# A helical minibinder on the strands of a cupin protein

The target was a cupin domain-containing protein from Streptomyces, or possibly one domain of it: MTTPSSPQCPFAAENTEAPPEGPWEELGAALSLDNDHVKAWVERVPPGESRPLHTHRKPWATVVLSGAKVRSVDARGETIAEGELPTHAILFNPAEAPLCHQMFNIGDTELVMVGIQLEHAPPTREAAEVETPEVEPSKVDKTEAAAA

The starting design was a minibinder of 93 residues: GELTEPFHLDDPEDQAKYQKLRAETSELMEALKKSGSPEERLRLLYQLRFTMAGNPELSEPLREEVARFLRALANDPDADPAVRRMARNVIPV

In silico complex, binder last:
Amino acid sequence: MTTPSSPQCPFAAENTEAPPEGPWEELGAALSLDNDHVKAWVERVPPGESRPLHTHRKPWATVVLSGAKVRSVDARGETIAEGELPTHAILFNPAEAPLCHQMFNIGDTELVMVGIQLEHAPPTREAAEVETPEVEPSKVDKTEAAAA
Amino acid sequence: GELTEPFHLDDPEDQAKYQKLRAETSELMEALKKSGSPEERLRLLYQLRFTMAGNPELSEPLREEVARFLRALANDPDADPAVRRMARNVIPV
Repeated sequence: MTTPSSPQCPFAAENTEAPPEGPWEELGAALSLDNDHVKAWVERVPPGESRPLHTHRKPWATVVLSGAKVRSVDARGETIAEGELPTHAILFNPAEAPLCHQMFNIGDTELVMVGIQLEHAPPTREAAEVETPEVEPSKVDKTEAAAA
Repeated sequence: GELTEPFHLDDPEDQAKYQKLRAETSELMEALKKSGSPEERLRLLYQLRFTMAGNPELSEPLREEVARFLRALANDPDADPAVRRMARNVIPV
């Protein structure tokens, strides 16, 4: 068992290497949609199996095409969600912090999911905090406060 | 099959399923109230999202209760902004 290194997914700032563009890279999945608005991929997880640990950094939806009982674990192997994902379930996660997880199919049916990442959502908090020098709206405050 | 019968509260199996779901949901909401860390709250919201998605047909009253709780959390000025945004964006319909 490899020692998990950084990053721990939520709140972790990481090294100088560029992060994956999206979870499909870590999953080894090809994109079925790839445009300015969405990236979409299909995941198939046979009974008793899992997909690789991967990180979501943008809001995404999941559409369940074939349901199963599942367990989601974090990078330390701790369960962060468990339950039935029924056929036709639709879930959304805004990815307010990066989510690094691995999904296990703990049921007896094949799990088939479509992941859909939204490309125009704001970056995760870590990335957004560093990028933009703000346009200086404080000019308004100075003008208004001086009007006494 | 494709068409399952509606959830029947007078059926002992359905009633047991509902009570179990209600207990699980209550525990998550209690844990969300008691947790002091945004990281733990995001994890609990992730699980609650799973629980609600896994049981779309079970009970409108429980779904409404969870929605009410999440709206309150989304508007709680003492909660971390990330927690508030996650709560707002995972409210069951």

The site was a patch of target strands, with nonpolar residues such as Val70, Ile80, Leu85 and Leu91 alongside polar Ser72 and His101. The binder's helix 2 lay against these strands, presenting Arg43, Tyr46, Gln47, Arg49, Phe50 and Ala53. Its helix 4 met target Phe92 and the loop carrying Pro94 and Glu96.

Every structure and binding outcome described here was computed, and none was measured in an experiment. Each design was made by editing the best binder so far, called the reference, and was compared with it.

## Helix 2 and its surroundings

Design 1 introduced Gln47His/Arg49Gln/Ala53Val, and computed binding went up. On helix 2, Val53 reached target Ala89 as well as the Leu91 that alanine had touched. Gln49 kept arginine's contact with target Leu91 and added a hydrogen bond to the backbone of Phe92. His47 stayed against target Ala81, with its backbone partner now Ile80 instead of Glu82. Fuller nonpolar packing and the added bond may both have helped, but the credit could not be divided. All three edits entered the reference.

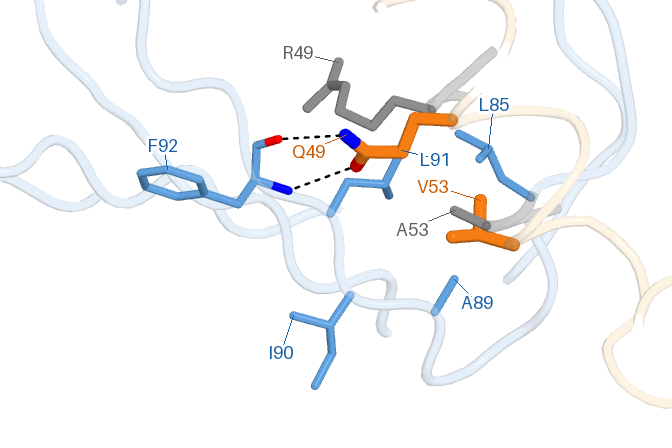
Ala53Val and Arg49Gln near target Ala89, Leu91 and Phe92, with the old binder laid onto the new pose, old side chains gray, new ones orange and target residues blue. Throughout, dashed lines are the polar contacts of just the one model drawn; the text follows the consensus of the predictions, so the two can differ.

With Val53Asp/Asn89Arg, computed binding went down sharply, and no reliable placement of the binder was found. Val53 had rested on target Leu91, and Asn89 of helix 4 on target Phe92. Burying a charge against leucine is usually costly, although the long arginine could also have been responsible.

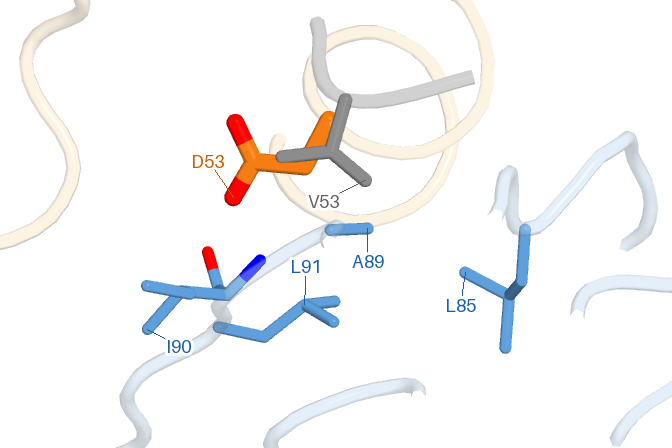
Val53Asp laid onto the earlier design's pose, near target Leu85, Ala89 and Leu91.

Design 3, Glu57Pro/Ala67Val, sent computed binding up and became the reference. Neither loop position 57 nor position 67 in helix 3 held a lasting contact with the target, before or after. The binder nevertheless shifted: its Lys17 formed a salt bridge with target Glu84, its Asn55 paired backbone to backbone with that same residue, and its Phe50 reached target Glu82. His47 lost its bond to target Ile80. Proline may have stiffened the loop in a useful shape, though it was not tested alone.

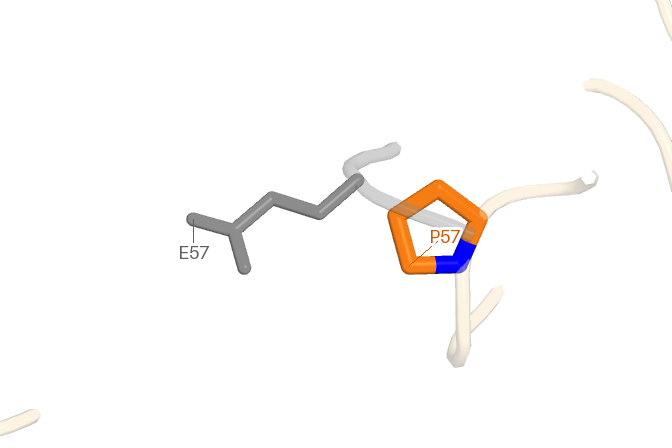
Glu57Pro, with no target residue near enough to be drawn.

After Lys20Glu/Leu42Val/His47Arg/Met86Leu, computed binding went far down, leaving the binder's position uncertain. In the reference, Leu42 had touched target Glu96, His47 target Ile80 and Ala81, and Met86 target Pro94. Lys20 of helix 1 had grazed target Glu82, so a glutamate there might have been repelled. Disturbed packing at the other positions was just as plausible.

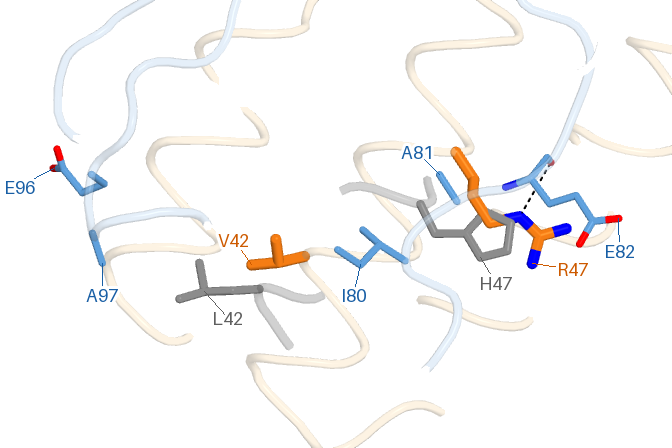
His47Arg and Leu42Val, with target Ile80, Ala81, Glu82 and Glu96.

Asn55Met/Arg68Ala left computed binding about level, and the reference was kept. Met55 gave up the binder loop's backbone bond to target Glu84 and its packing against Glu84 and Pro86, and the salt bridge from binder Lys17 disappeared. Position 68 in helix 3 had no stable contact either way. The contacts with target Glu84 therefore seemed dispensable.

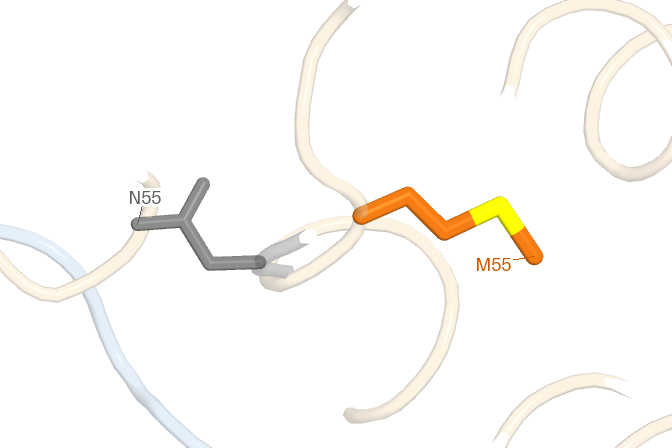
Asn55Met, with the old binder laid onto the new pose and no target residue close enough to show.

## The target's Glu96 loop and the neighbouring strands

Design 6 carried Leu42Ser/Val53Met, and computed binding went down. Ser42 traded leucine's packing against target Glu96 for a hydrogen bond to the backbone of Ala97, while Met53 still touched target Leu91. The binder moved, bringing its Pro38, Glu39 and Arg41 onto the target loop. In exchange, Phe50 left target Leu91, His47 lost a bond to the backbone of target Glu82, and Lys17 lost its salt bridge. The gains on the loop apparently did not repay the losses on the strands.

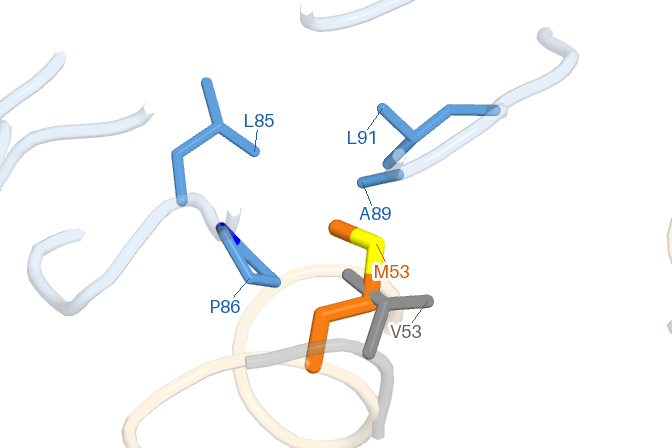
Val53Met beside target Leu85, Pro86, Ala89 and Leu91.

Leu42His/Gln49Phe/Met86Leu drove computed binding steeply down, with no dependable model of the complex. Phenylalanine's side chain could not supply the hydrogen bond that Gln49 had made to the backbone of target Phe92. The other edits altered residues that had lain against target Glu96 and Pro94. Met86Leu had also appeared in design 4, but its own effect remained unknown.

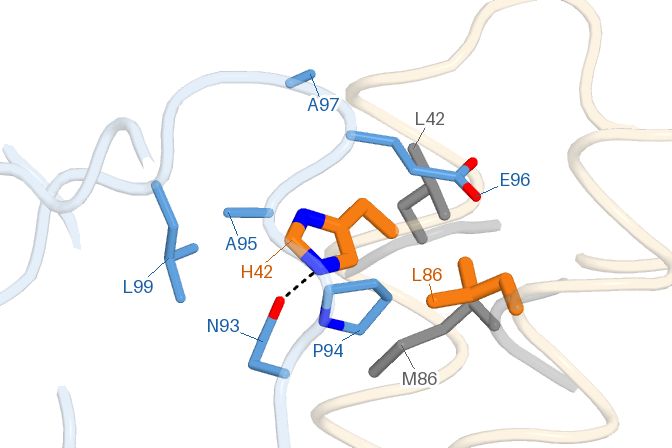
Leu42His and Met86Leu, with target Pro94, Glu96, Ala97 and Leu99.

For Lys34Ser/Tyr46Phe/His47Gln/Val53Gln, computed binding also went down a long way. Phe46 retained the ring's contacts with target Ile80, Ala81 and Leu99, but without a hydroxyl it lost the hydrogen bonds to Ser72 and His101. Gln47 lacked histidine's bond to target Glu82, and Gln53 exchanged packing against target Leu91 for a bond to the backbone of Ile90. Position 34 stayed off the interface. The missing hydroxyl was a likely contributor among several.

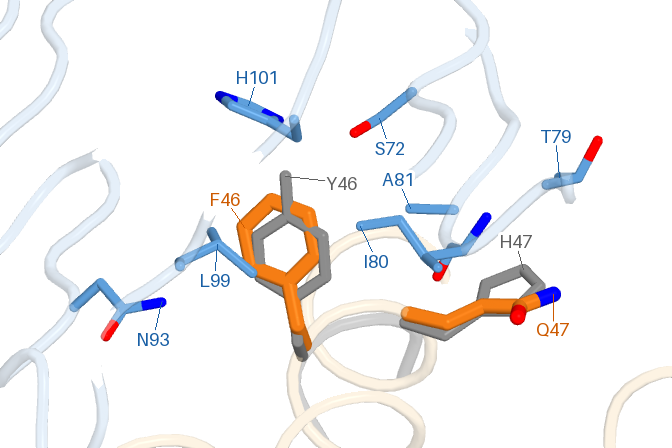
Tyr46Phe and His47Gln near target Ser72, Ile80, Ala81 and His101.

Design 9 combined Thr4Gly/Lys34Ser/Glu39Leu/Thr51Val, and computed binding went up. Leu39 in helix 2 just brushed target Ala97, the other edited positions made no persistent contact, and binder Lys17 lost its salt bridge. The contacts did not explain the gain. All four edits were carried into the new reference, which also made Lys34Ser an unlikely cause of the previous drop.

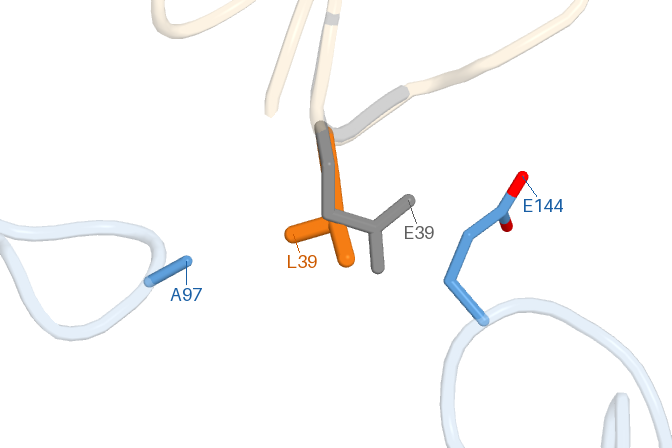
Glu39Leu with target Ala97 and Glu144, the old binder laid onto the new pose.

## Helix 4 and position 53

With Ala79Asn/Pro81His, computed binding was essentially unchanged. His81, at the start of helix 4, picked up a contact with target Glu134, outside the main site, while loop position 79 remained free of the target. This peripheral contact brought no evident benefit, and neither edit was kept.

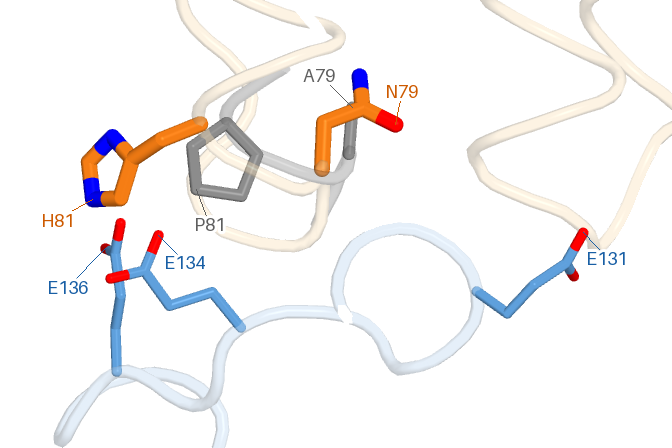
Pro81His and Ala79Asn, with target Glu131, Glu134 and Glu136.

Val53Leu/Ala82Leu brought computed binding far down. The leucines kept their predecessors' partners, target Leu91 and Glu96 respectively, but the binder was displaced. Its Leu42 and Arg85 no longer packed against target Glu96, and its Asn55 left target Pro86. One or both larger side chains may have acted as a wedge where a small one had fitted.

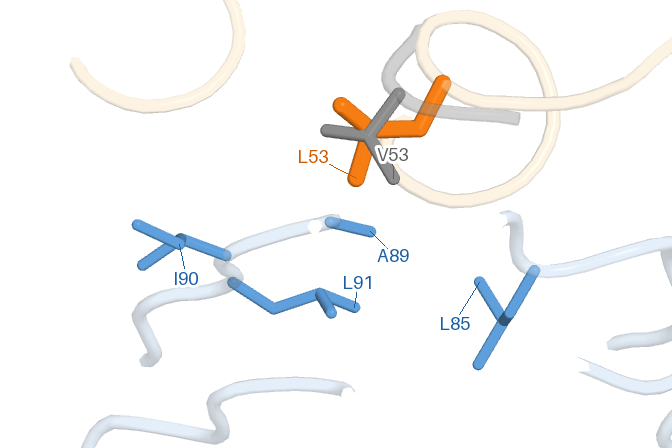
Val53Leu among target Leu85, Ala89, Ile90 and Leu91.

## The middle of helix 2

In design 12, His47Tyr/Phe50Ala, computed binding went down heavily. Phe50 had spread across target Val70, Ala81, Glu82, Leu85, Leu91 and Met103, whereas alanine only skimmed the two leucines. In the shifted complex, Tyr47 bonded to target His101, and Tyr46 moved from target Ser72 and Ile80 toward Trp60 and Leu91. Removing the ring probably left a nonpolar hollow that the new tyrosine could not fill.

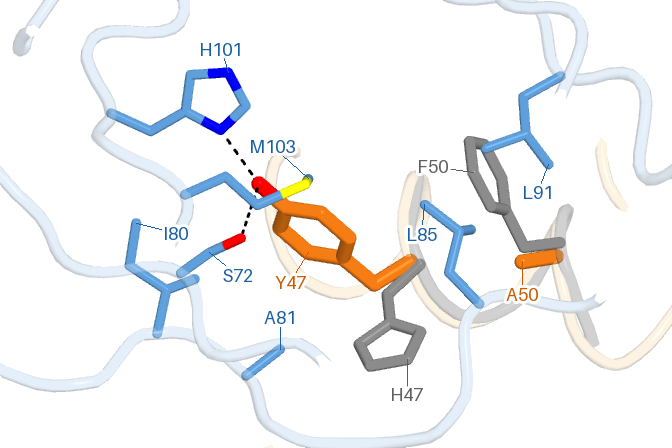
Phe50Ala and His47Tyr near target Ser72, Leu85, Leu91 and His101, with the old binder laid onto the new pose.

Phe50Asp/Gly54Arg likewise sent computed binding far down, and no trustworthy pose emerged. Aspartate offered a short, charged side chain to the largely nonpolar patch that Phe50 had covered. Arginine added bulk to a binder loop where glycine had lightly touched target Glu84 and Pro86. Either could have disrupted the fit.

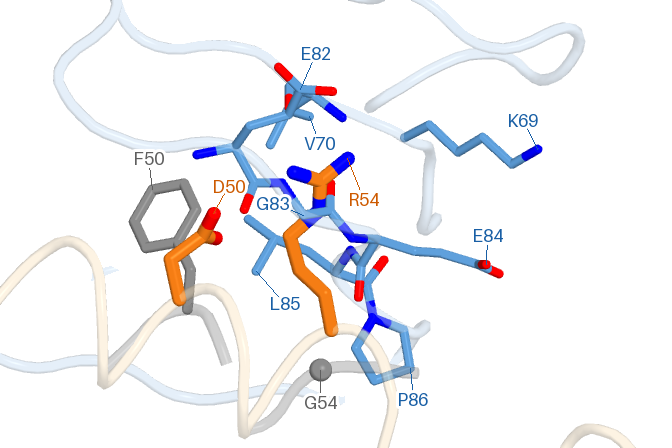
Phe50Asp and Gly54Arg laid onto the earlier design's pose, near target Val70, Glu84, Leu85 and Pro86.

Design 14 made the edits Tyr46Phe/Gln49Phe/Phe50Ile/Asn89Met, and computed binding went down sharply. The binder could not be placed with confidence. The edits removed the polar groups that had bonded to target Ser72, His101 and the backbone of Phe92, and replaced the ring at binder position 50 with a smaller, branched side chain. Nonpolar character alone was apparently not enough for this site.

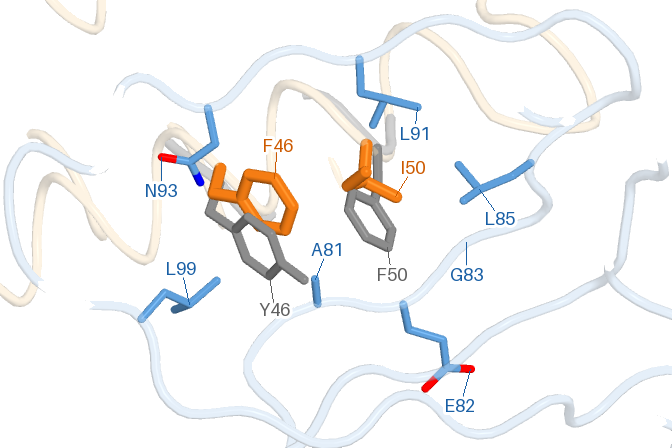
Tyr46Phe and Phe50Ile laid onto the earlier design's pose, with target Ala81, Leu85, Leu91 and Leu99.

Under Tyr46His/Phe50Gln, computed binding went down by a wide margin. The binder shifted, and His46 bonded to target Asn93 instead of Ser72 and His101, keeping only Leu99 as a packing partner. Gln50 made just glancing contact with target Ser72 and Ala81. These smaller, more polar residues seemed unable to cover the surface that the original rings had occupied.

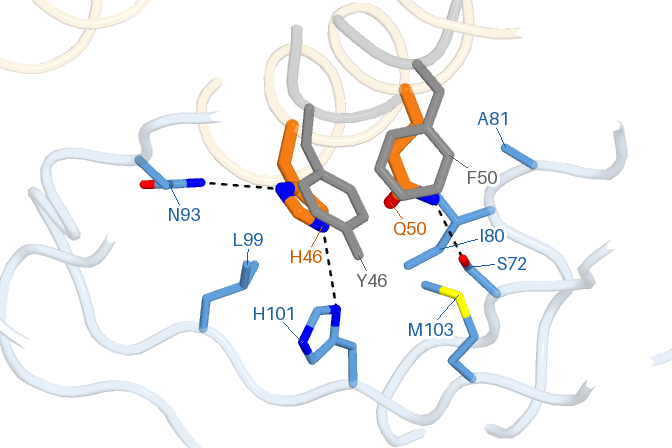
Phe50Gln and Tyr46His near target Ser72, Ala81, Asn93 and Leu99.

Tyr46Gln/Gln49Arg took computed binding steeply down. Gln46 bonded to target Asn93 but kept none of tyrosine's contacts. Arg49 preserved the contacts with target Leu91 and Phe92 and also touched Asn93. Elsewhere, Phe50 came away from target Leu91 and Met103, and Asn89 lost its bond to the backbone of target Phe92. The seating of Phe50 thus appeared to depend on its neighbours.

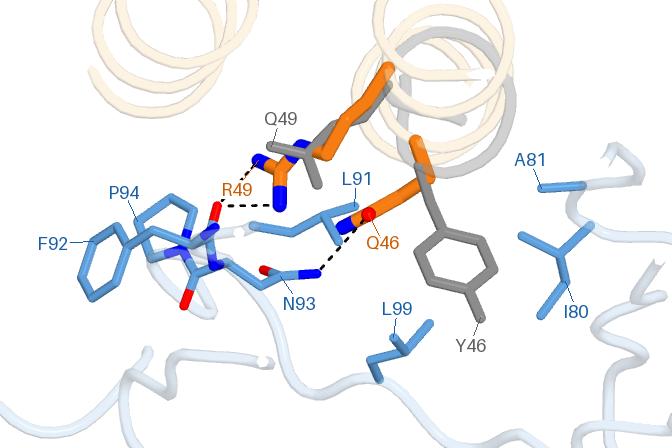
Tyr46Gln and Gln49Arg, with target Leu91, Phe92, Asn93 and Leu99.

With Tyr46Leu/Phe50Ser, computed binding again went far down, and the prediction settled on no credible arrangement. Leucine could not reproduce tyrosine's bonds to target Ser72 and His101, and serine was probably too small and polar for the patch around target Leu85 and Leu91.

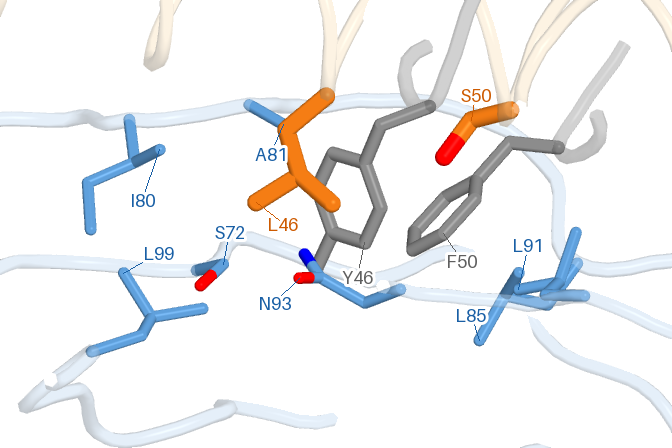
Tyr46Leu and Phe50Ser laid onto the earlier design's pose, near target Ser72, Ile80, Leu85 and Leu91.

Design 18 paired Tyr46Gln/Arg84Leu, and computed binding went down. Gln46 touched only target Leu99, and position 84 in helix 4 had no steady partner before or after, so the loss of tyrosine was the likelier cause. The drop was smaller than with Tyr46Gln/Gln49Arg, suggesting that Arg49 had added harm there or that Leu84 compensated here.

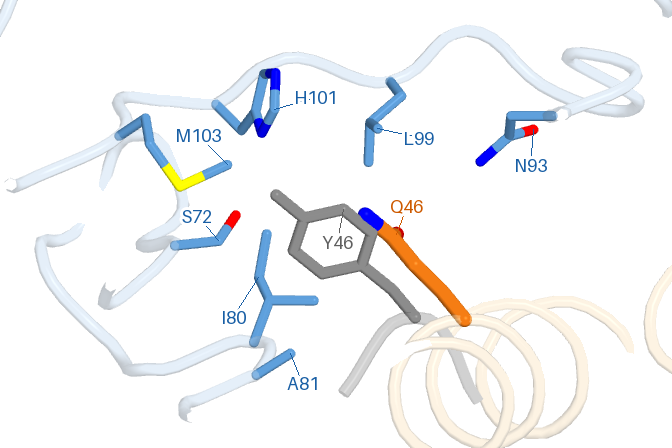
Tyr46Gln among target Ser72, Ile80, Leu99 and His101.

## The interface as a whole

The best design overall was design 9, with computed binding far above that of the start: GELGEPFHLDDPEDQAKYQKLRAETSELMEALKSSGSPLERLRLLYHLQFVMVGNPPLSEPLREEVVRFLRALANDPDADPAVRRMARNVIPV

It carried Gln47His/Arg49Gln/Ala53Val from design 1, Glu57Pro/Ala67Val from design 3, and its own Thr4Gly/Lys34Ser/Glu39Leu/Thr51Val.

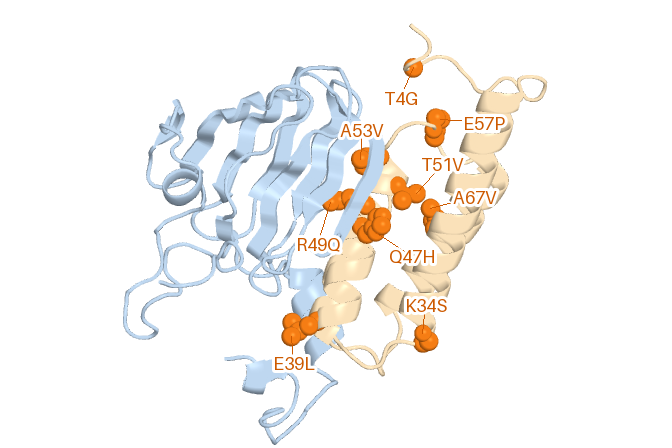
The whole final complex, with the target pale blue, the binder pale orange and side chains that differ from the start as orange spheres.

Because edits always came in groups, the preferences at single positions remained inferences. The predictions favored two aromatic residues one turn apart on the binder's helix 2. Tyrosine at 46 offered both a ring for packing and a hydroxyl for target Ser72 and His101, while phenylalanine at 50 covered target Val70, Leu85, Leu91 and Met103. Computed binding went down in every design that replaced either.

Around this pair, the predictions favored side chains able to bond to the target's backbone, as binder His47 did at Glu82 and binder Gln49 and Asn89 did at Phe92. A compact, nonpolar valine at 53 suited target Leu91, and binder Leu42, Ala82, Arg85 and Met86 held the target's Pro94 and Glu96, with Arg85 supplying a salt bridge. Edits with little or no target contact also accompanied gains, for reasons the contacts left open. The predictions argued against losing the hydroxyl at 46, putting small or polar residues at 50, adding charge or bulk at 53, and seeking peripheral contacts at the expense of those on the strands.